# Mutating a minibinder against type-4 uracil-DNA glycosylase

Target, a bacterial type-4 uracil-DNA glycosylase: MDSKTVKLNEIAKEIERCDVCKKDKSGKAVPGEGNPDAEIVFVGEAPGRQEAKIGRPFVGRSGKFLRSLIREIGLVEEEVFITSPVKYLPDRGTPTSKDIAHGKIHLEKQLEIIDPKIIVLLGSVAAQGVLEEKIPIKKNHGNNIKKDRKLYFITFHPSAAIRFPPLKKLIMEDFEKLKSIL

Starting design, a 67-residue minibinder: MPDYTDEILDAIEENLGSAERIVEKWMERRGLDLDDEAEMLAAWDYFVSLFPDYPDYDALEDAMEAE

Folding the sequences together gives this model.
């Protein structure tokens, strides 16, 4: 087992034992999954009900849509890594700023270990968790930020996209742009 | 002055988990199928239609729960 895999597994164990992560949350931990050497990481918001039941990211309806977009731009799911700042299903819905700030502690460790070239921010919670910035997604989707030799690509969360047909079109266009910079 | 349509979409995007909880709870109370695309889209259209009258999620949740 390579060094990155061991380190990521230790972070997953930390998440599974973390009482702060679990506060006001339910279900199984969802630390993230994918290639420890991924050049591209997708960052979401938090587990949904299906994710929390299974312990894997993006397995519900919106997750299947995300995985289809990844395949459409020519990536194999085994080549990427998928995670979120919040690792447990929040009982009240949207993660609080405290949830995001705490989750960033684990998320930063994961991103440091993986060391990707591209980080895809799937919505405003992802942007807050990774960049500590409140980014209006409607105005900034399809744009990227270069920081610390990494590229941060901004787009909608797939859950919003599947519920609002105009946003579904926009996220699909954003993934075409993402393909062009791979 | 910002476009209220963009503001509404950004507000929902920023509160997506809470919006999902509200809409799904409302659908379940009415016996609607969470996996039926037409029923799902219709429920979200109704949720959005309330936004001009209920600009915050606590008020919006209360309005939907009253039905």
């Amino acid at each position: 087992m390579d060094s990155k895999t061991v380190k990521l597994n230790e972070i997953a164990k930390e998440i599974e034992r973390c009482d702060v992560c679990k506060k006001d949350k339910s279900g199984k931990a969802v630390p993230g999954e994918g290639n420890p050497d991924a050049e591209i990481v997708f960052v979401g918001e938090a587990p949904g009900r299906q994710e929390a039941k299974i312990g894997r990211p993006f397995v519900g309806r919106s997750g299947k849509f995300l995985r289809s977009l990844i395949r459409e731009i020519g990536l194999v799911e085994e080549e990427v890594f998928i995670t979120s700042p919040v690792k447990y299903l929040p009982d009240r819905g949207t993660p609080t700023s405290k949830d995001i700030a705490h989750g960033k502690i684990h998320l930063e460790k994961q991103l440091e270990i993986i060391d990707p070239k591209i980080i895809v921010l799937l919505g405003s919670v992802a942007a807050q968790g990774v960049l500590e910035e409140k980014i209006p997604i409607k105005k900034n989707h399809g744009n990227n930020i270069k920081k610390d030799r990494k590229l941060y690509f901004i787009t909608f969360h797939p859950s919003a996209a599947i519920r609002f047909p105009p946003l579904k079109k926009l996220i699909m266009e954003d993934f075409e742009k993402l393909k062009s910079i791979l | 002055m910002p476009d209220y349509t963009d503001e509404i979409l950004d507000a929902i995007e920023e509160n997506l988990g809470s919006a999902e909880r509200i809409v799904e709870k409302w659908m379940e109370r009415r016996g609607l199928d969470l996996d039926d695309e037409a029923e799902m889209l219709a429920a979200w259209d109704y949720f959005v239609s309330l936004f001009p009258d209920y600009p915050d999620y606590d008020a919006l949740e209360d309005a939907m729960e009253a039905e």

The binder started with three helices against the site. On helix 1, D6 and D10 met target K138, while E13 hydrogen-bonded to target S124. The turn into helix 2 bonded to target loop residue T94, and helix 2 carried acidic side chains toward target R49 and R163. Helix 3 laid hydrophobic side chains against target R163 and F164. All structures and binding changes described here were computed, not observed in an experiment.

Variant 1. The binder mutations D10H/N15T replaced a helix 1 aspartate that hydrogen-bonded to the backbone of target K138, and a loop asparagine whose own backbone bonded to target T94. Against the target, this variant was predicted to perform far worse than the starting design, which remained the running best. It could not be placed reliably on the target, so there were no new contacts to interpret. A β-branched threonine may have suited the turn poorly, but either mutation could have been responsible.

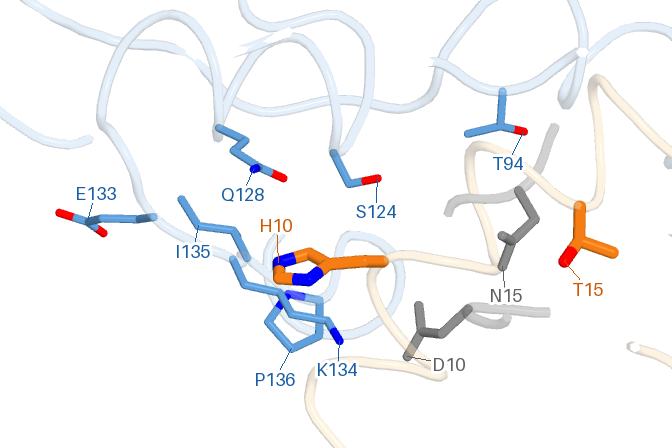
D10H/N15T laid onto the starting pose near target T94, S124 and K134, with old side chains in gray, new ones in orange and target residues in blue. Each close-up shows one of several predicted models, with close polar atoms joined by dashes; the discussion ignores those that don't recur across predictions.

Variant 2. In F47L/V48A/D62A, only V48 on helix 3 had a steady partner, target F164. Its neighbour F47 and helix 4's D62 had none. Once these mutations were introduced, the design became a tighter binder in the prediction, and all three were carried forward. A48 still lay against F164, while L47 and A62 stayed out of steady contact. Elsewhere, binder M1 reached target P166, binder D10 and R21 bonded to the backbones of target I137 and P90 respectively, and binder E24 lost its salt bridge to target R163. The smaller side chains may have let the helices settle differently, though no single mutation could be credited.

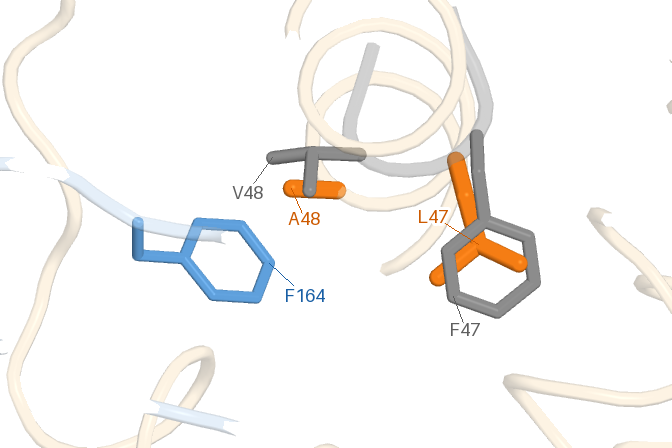
V48A and F47L, shown with target F164.

Variant 3. Next came L50R/Y57F, on helices 3 and 4, where neither original residue consistently touched the target. The pair helped predicted binding and joined the running best. The new side chains made no lasting target contacts either. Binder S18 and R21 gained hydrogen bonds to the backbone of target R92, while the recently acquired bonds to target I137 and P90 disappeared. The benefit was presumably indirect, and the contacts did not reveal how it arose.

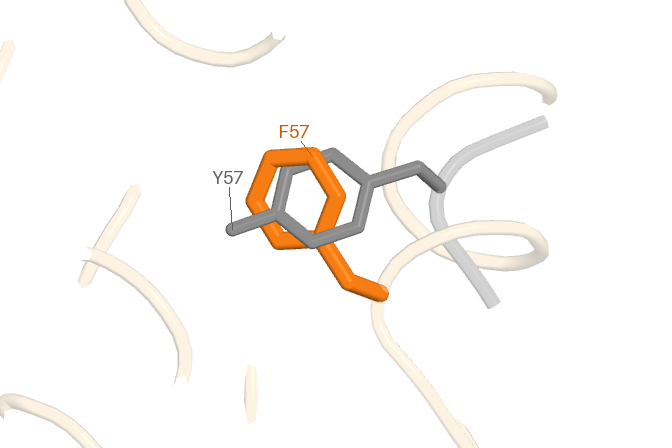
Y57F, with no target residue close enough to be drawn.

Variant 4. D10E/E20R/E37Q altered three helices. Binder D10 had bonded to the target K138 backbone, E20 had a hydrogen bond to target S159 and a salt bridge to target R163, and E37 had grazed target R61. The combination greatly weakened predicted binding and was dropped. E10 and R20 preserved the hydrogen bonds, and Q37 packed against R61, but position 20 lost its salt bridge. Putting a positive charge beside R163 was the likeliest cause, although it was not tested alone.

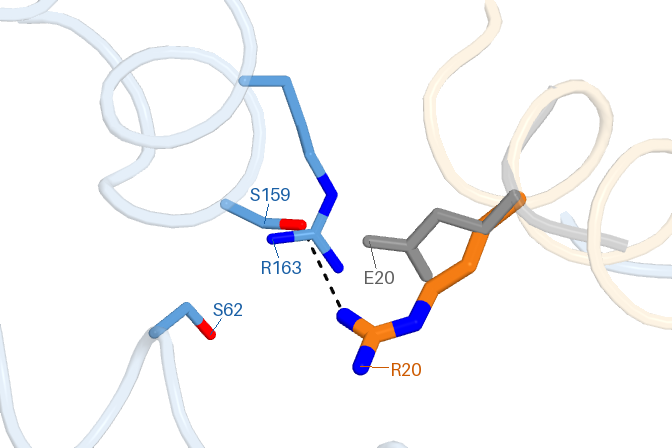
E20R, shown with target S62, S159 and R163.

Variant 5. L9F/M40Y/L41W exchanged three hydrophobic residues for larger aromatic ones. On helix 1, L9 had rested against target K138, F164 and L167. On helix 3, M40 and L41 had touched target R163, with L41 also reaching target P165. Were the binder to take on all three, the expected result would be a large loss of binding, so none was kept. F9 added target F156, Y40 met target R61 and hydrogen-bonded to R163, and W41 traded P165 for target I162. However, helix 1 lost contacts at D10, E13 and E14, suggesting that the combined bulk had displaced it.

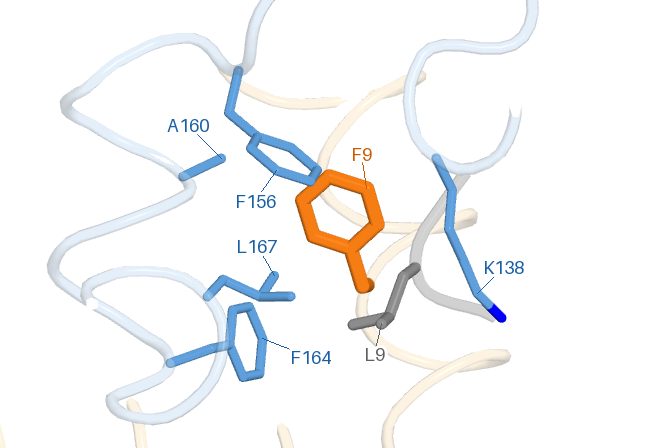
L9F among target K138, F156, A160, F164 and L167.

Variant 6. L9M/S18Q changed the same leucine and a serine near the start of helix 2, which had hydrogen-bonded to target R92 and T94. The predicted binding outlook was strongly negative, and the running best stood. M9 kept target F164 and L167 but lost K138, and Q18 retained only its backbone bond to T94. Binder D6 and D10 also lost contacts with target K138. Loosening around that lysine may have contributed, as might a poor fit for the longer glutamine.

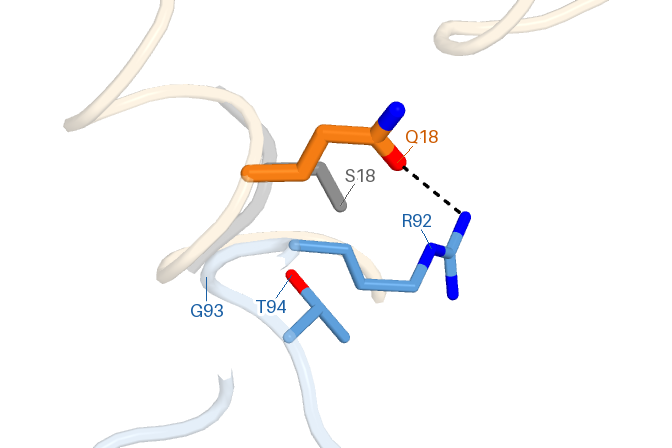
S18Q beside target R92, G93 and T94.

Variant 7. D10R/E14A replaced two acids on helix 1: D10, bonded to the target K138 backbone, and E14, salt-bridged to target K134. In the modelling, this variant fared much worse than the running best and was discarded. No dependable bound arrangement emerged. Removing two negative charges and adding a positive one near the target's lysines plausibly spoiled the electrostatic match.

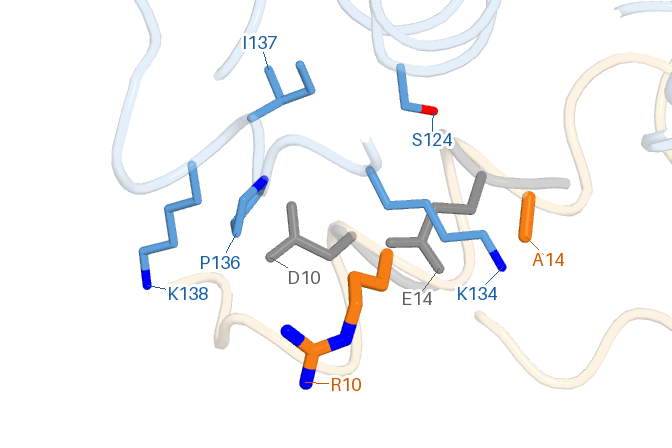
D10R/E14A, shown with target S124, K134, P136, I137 and K138.

Variant 8. E13I/L16M/L34V involved two closely engaged residues and a peripheral one. Binder E13 had nestled against target G123, S124 and I137, bonding to both the backbone and side chain of S124. Binder L16 had covered target H157, S159 and A160, while loop residue L34 only brushed target R61. With these mutations in place, the design became a far weaker predicted binder and was not retained. Its position on the target was too uncertain to assign contacts. Isoleucine's inability to make glutamate's side-chain hydrogen bonds offered one explanation, but the other mutations could not be cleared.

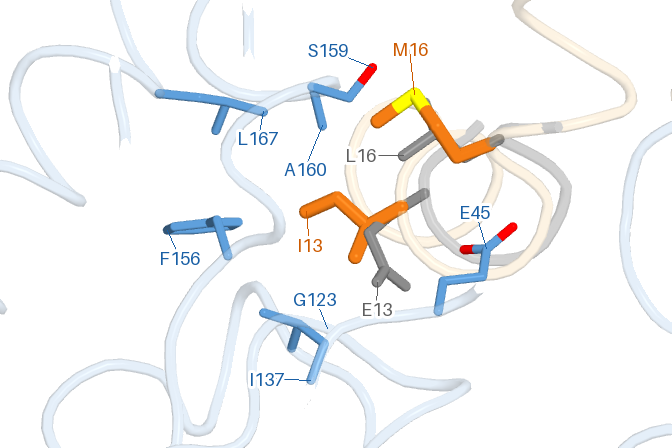
E13I and L16M laid onto the running best's pose, near target G123, I137, S159 and A160.

Variant 9. D10I/G17N/R21N paired another change at D10, the partner of the target K138 backbone, with two on helix 2. There, the G17 backbone had bonded to target T94, and R21 had lain along target R92 and bonded to its backbone. The set hurt predicted binding and was left behind. I10 packed against K138 without the hydrogen bond. N17 kept the T94 bond and added one to target G93, but N21 scarcely reached the loop. The new contacts, including salt bridges from binder D58 and E61 to R92, apparently did not make up for the losses.

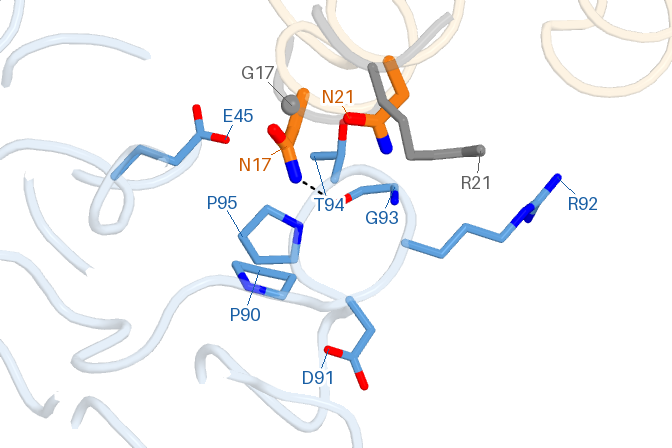
G17N and R21N beside the target stretch from P90 to P95.

Variant 10. D6W/L9F placed two aromatic residues on helix 1. D6 had packed against target K138 and formed a salt bridge with it, and L9 had touched target K138, F164 and L167. The pair left predicted binding about as it was, and the running best was unchanged. W6 spread across target K138, F156, L167 and L170, while F9 touched target F164, P166 and L167. This added packing may have offset lost polar contacts, including the salt bridge and binder D10's bond to K138. L9F was therefore tolerable in this setting, so the loss in variant 5 could not simply be pinned on it.

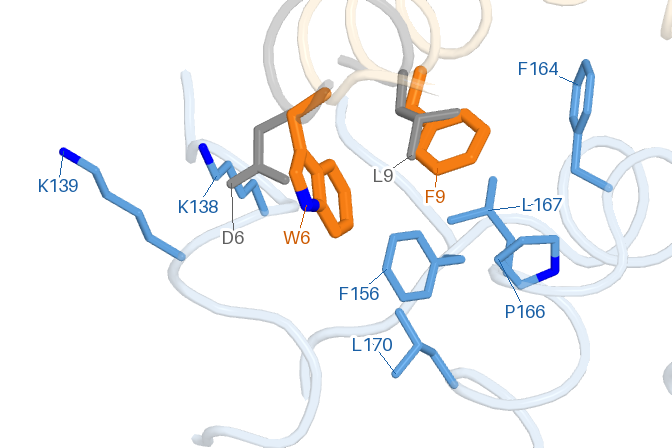
D6W/L9F among target K138, F156, F164, P166, L167 and L170.

Variant 11. L9N/G17A/A48E replaced two nonpolar residues that touched target F164, along with the glycine whose backbone bonded to target T94. Adopting these mutations was predicted to bring a severe loss of binding, and they went no further. The variant had no trustworthy placement on the target. An amide and a carboxylate were probably poor partners for the hydrophobic surface around F164, though a cost from G17A remained possible.

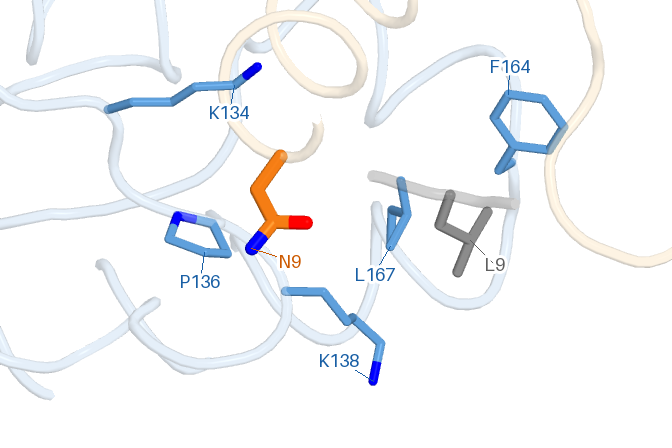
L9N laid onto the running best's pose, near target K138, F164 and L167.

Variant 12. S18D/F51L changed the serine that hydrogen-bonded to target R92 and T94, plus a helix 3 phenylalanine with no regular target partner. The computed binding outlook was positive, and both mutations entered the running best. D18 kept only the backbone bond to T94, L51 found no steady partner, and binder E14 lost its salt bridge to target K134. These contacts did not explain the gain. Aspartate may have suited the start of the helix and the nearby positive R92, or L51 may have improved the binder's internal packing.

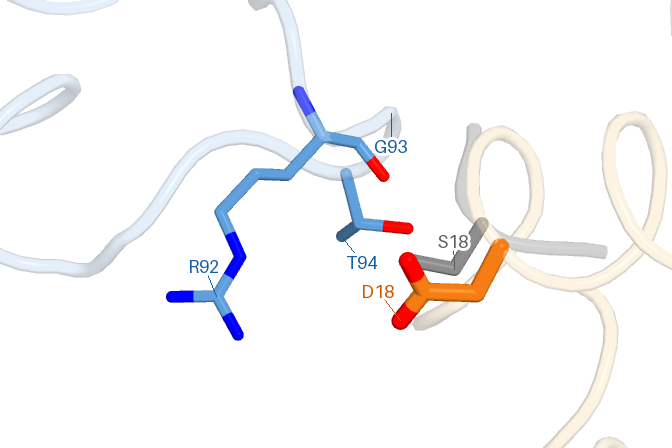
S18D beside target R92, G93 and T94.

Variant 13. E14D/D18R/E20N changed three acids. By this stage binder E14 only skimmed target T94 and S124, D18 bonded through its backbone to T94, and E20 paired with target R163. The variant was predicted to perform worse than the running best and was set aside. D14 bonded to S124 and formed a salt bridge with target K134, but binder E13 lost its own bonds to S124. R18 kept the backbone bond while bringing a like charge close to target R92, and N20 offered R163 a hydrogen bond in place of the salt bridge. A poorer charge match and the disturbance of E13 were both plausible causes.

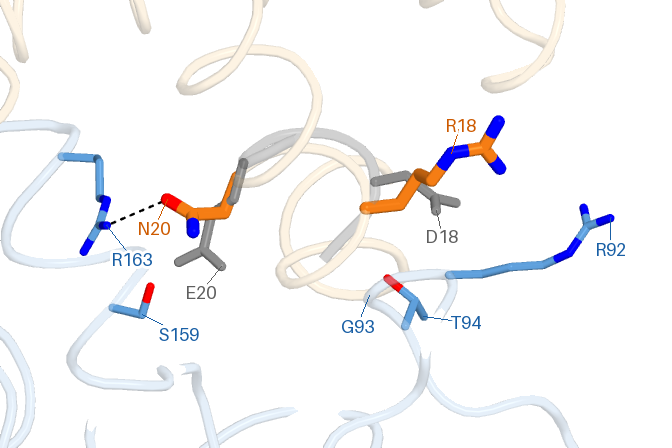
D18R and E20N, shown with target R92, T94, S159 and R163.

Variant 14. D18S/A38E/L41M restored serine at position 18, where aspartate had made only a backbone bond to target T94. On helix 3, A38 had no persistent target contact, and L41 had leaned on target R163 and P165. Once the mutations were made, the modelled binding became weaker, so the running best was kept. S18 recovered its hydrogen bonds to target R92 and T94, and E38 made no steady contact. M41 touched only P165, and binder E20 lost its salt bridge to R163. A looser hold on R163 or the missing charge at position 18 may have outweighed the restored bonds.

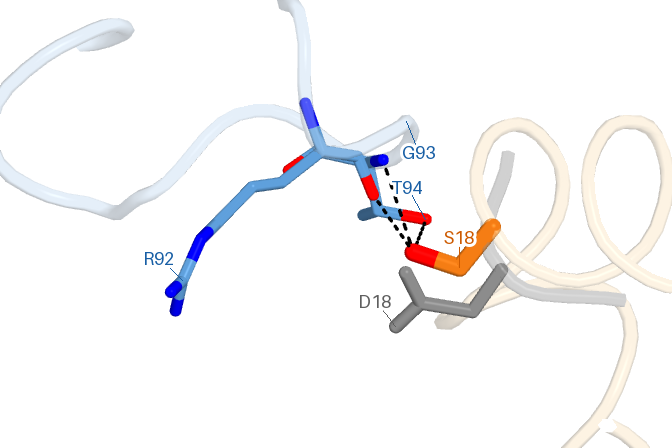
D18S beside target R92, G93 and T94.

Variant 15. E20Y/D35T replaced two acids that formed salt bridges, E20 with target R163 and loop residue D35 with target R61. The pair badly hurt predicted binding and was not carried forward. Y20 lay against target S159 and bonded to its backbone, T35 had no stable contact, and binder L41 came away from target R163 and P165. Losing both charge pairs probably mattered, and the bulky tyrosine may also have disturbed the packing of helix 3.

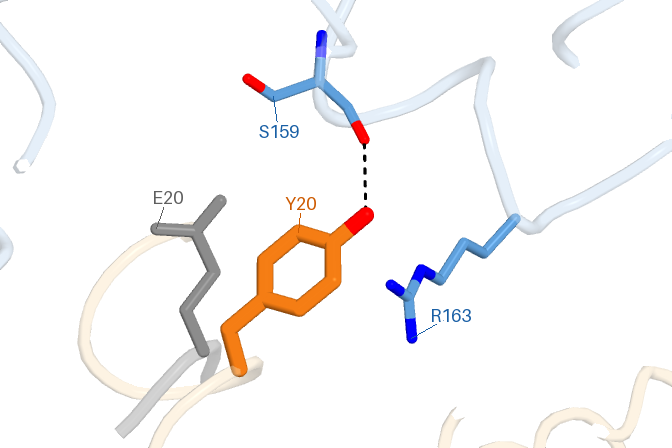
E20Y, shown with target S159 and R163.

The best design overall was variant 12, which carried S18D/F47L/V48A/L50R/F51L/Y57F/D62A. It was predicted to bind far better than the starting design, and its interface was modelled with confidence.

Final design: MPDYTDEILDAIEENLGDAERIVEKWMERRGLDLDDEAEMLAAWDYLASRLPDYPDFDALEAAMEAE

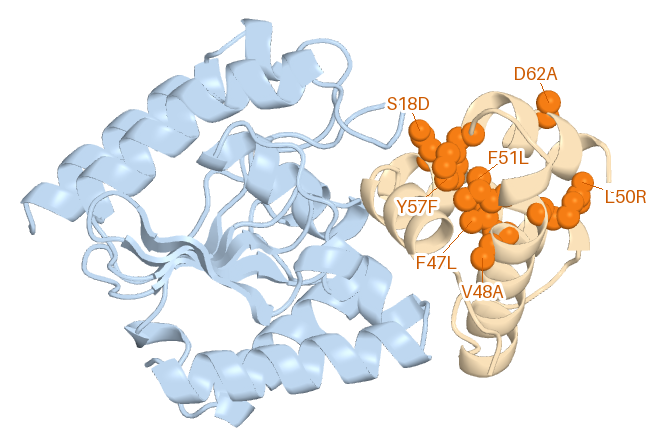
The final complex, with the target in pale blue, the binder in pale orange and side chains that differ from the start as orange spheres.

The predictions favored acidic binder residues facing the target's positive charges: D6 at K138, E20 at R163, E24 at R49 and D35 at R61. Every variant that replaced E20 fared worse, though always alongside other mutations. They also favored keeping binder E13 bonded to target S124, aspartate at position 10, and the long R21 side chain along target R92. The backbone of binder N15, G17 and D18 held target T94, and the better designs had a short side chain at position 18.

The predictions also favored nonpolar packing from target H157 to L167. Binder L16 covered target H157, S159 and A160, while binder Y4, I12, W44 and A48 surrounded target F164. Binder M40, L41 and W44 flanked target R163, L9 met target L167, and M1 lay on target P165 and P166. The changes to avoid appeared to be positive charges near the target's lysines and arginines, polar replacements against F164, and enlarging positions 9, 40 and 41 together. Extra contacts alone did not ensure better predicted binding, and five of the seven retained mutations lay at positions with no steady target contact, suggesting that the residues supporting the interface mattered too.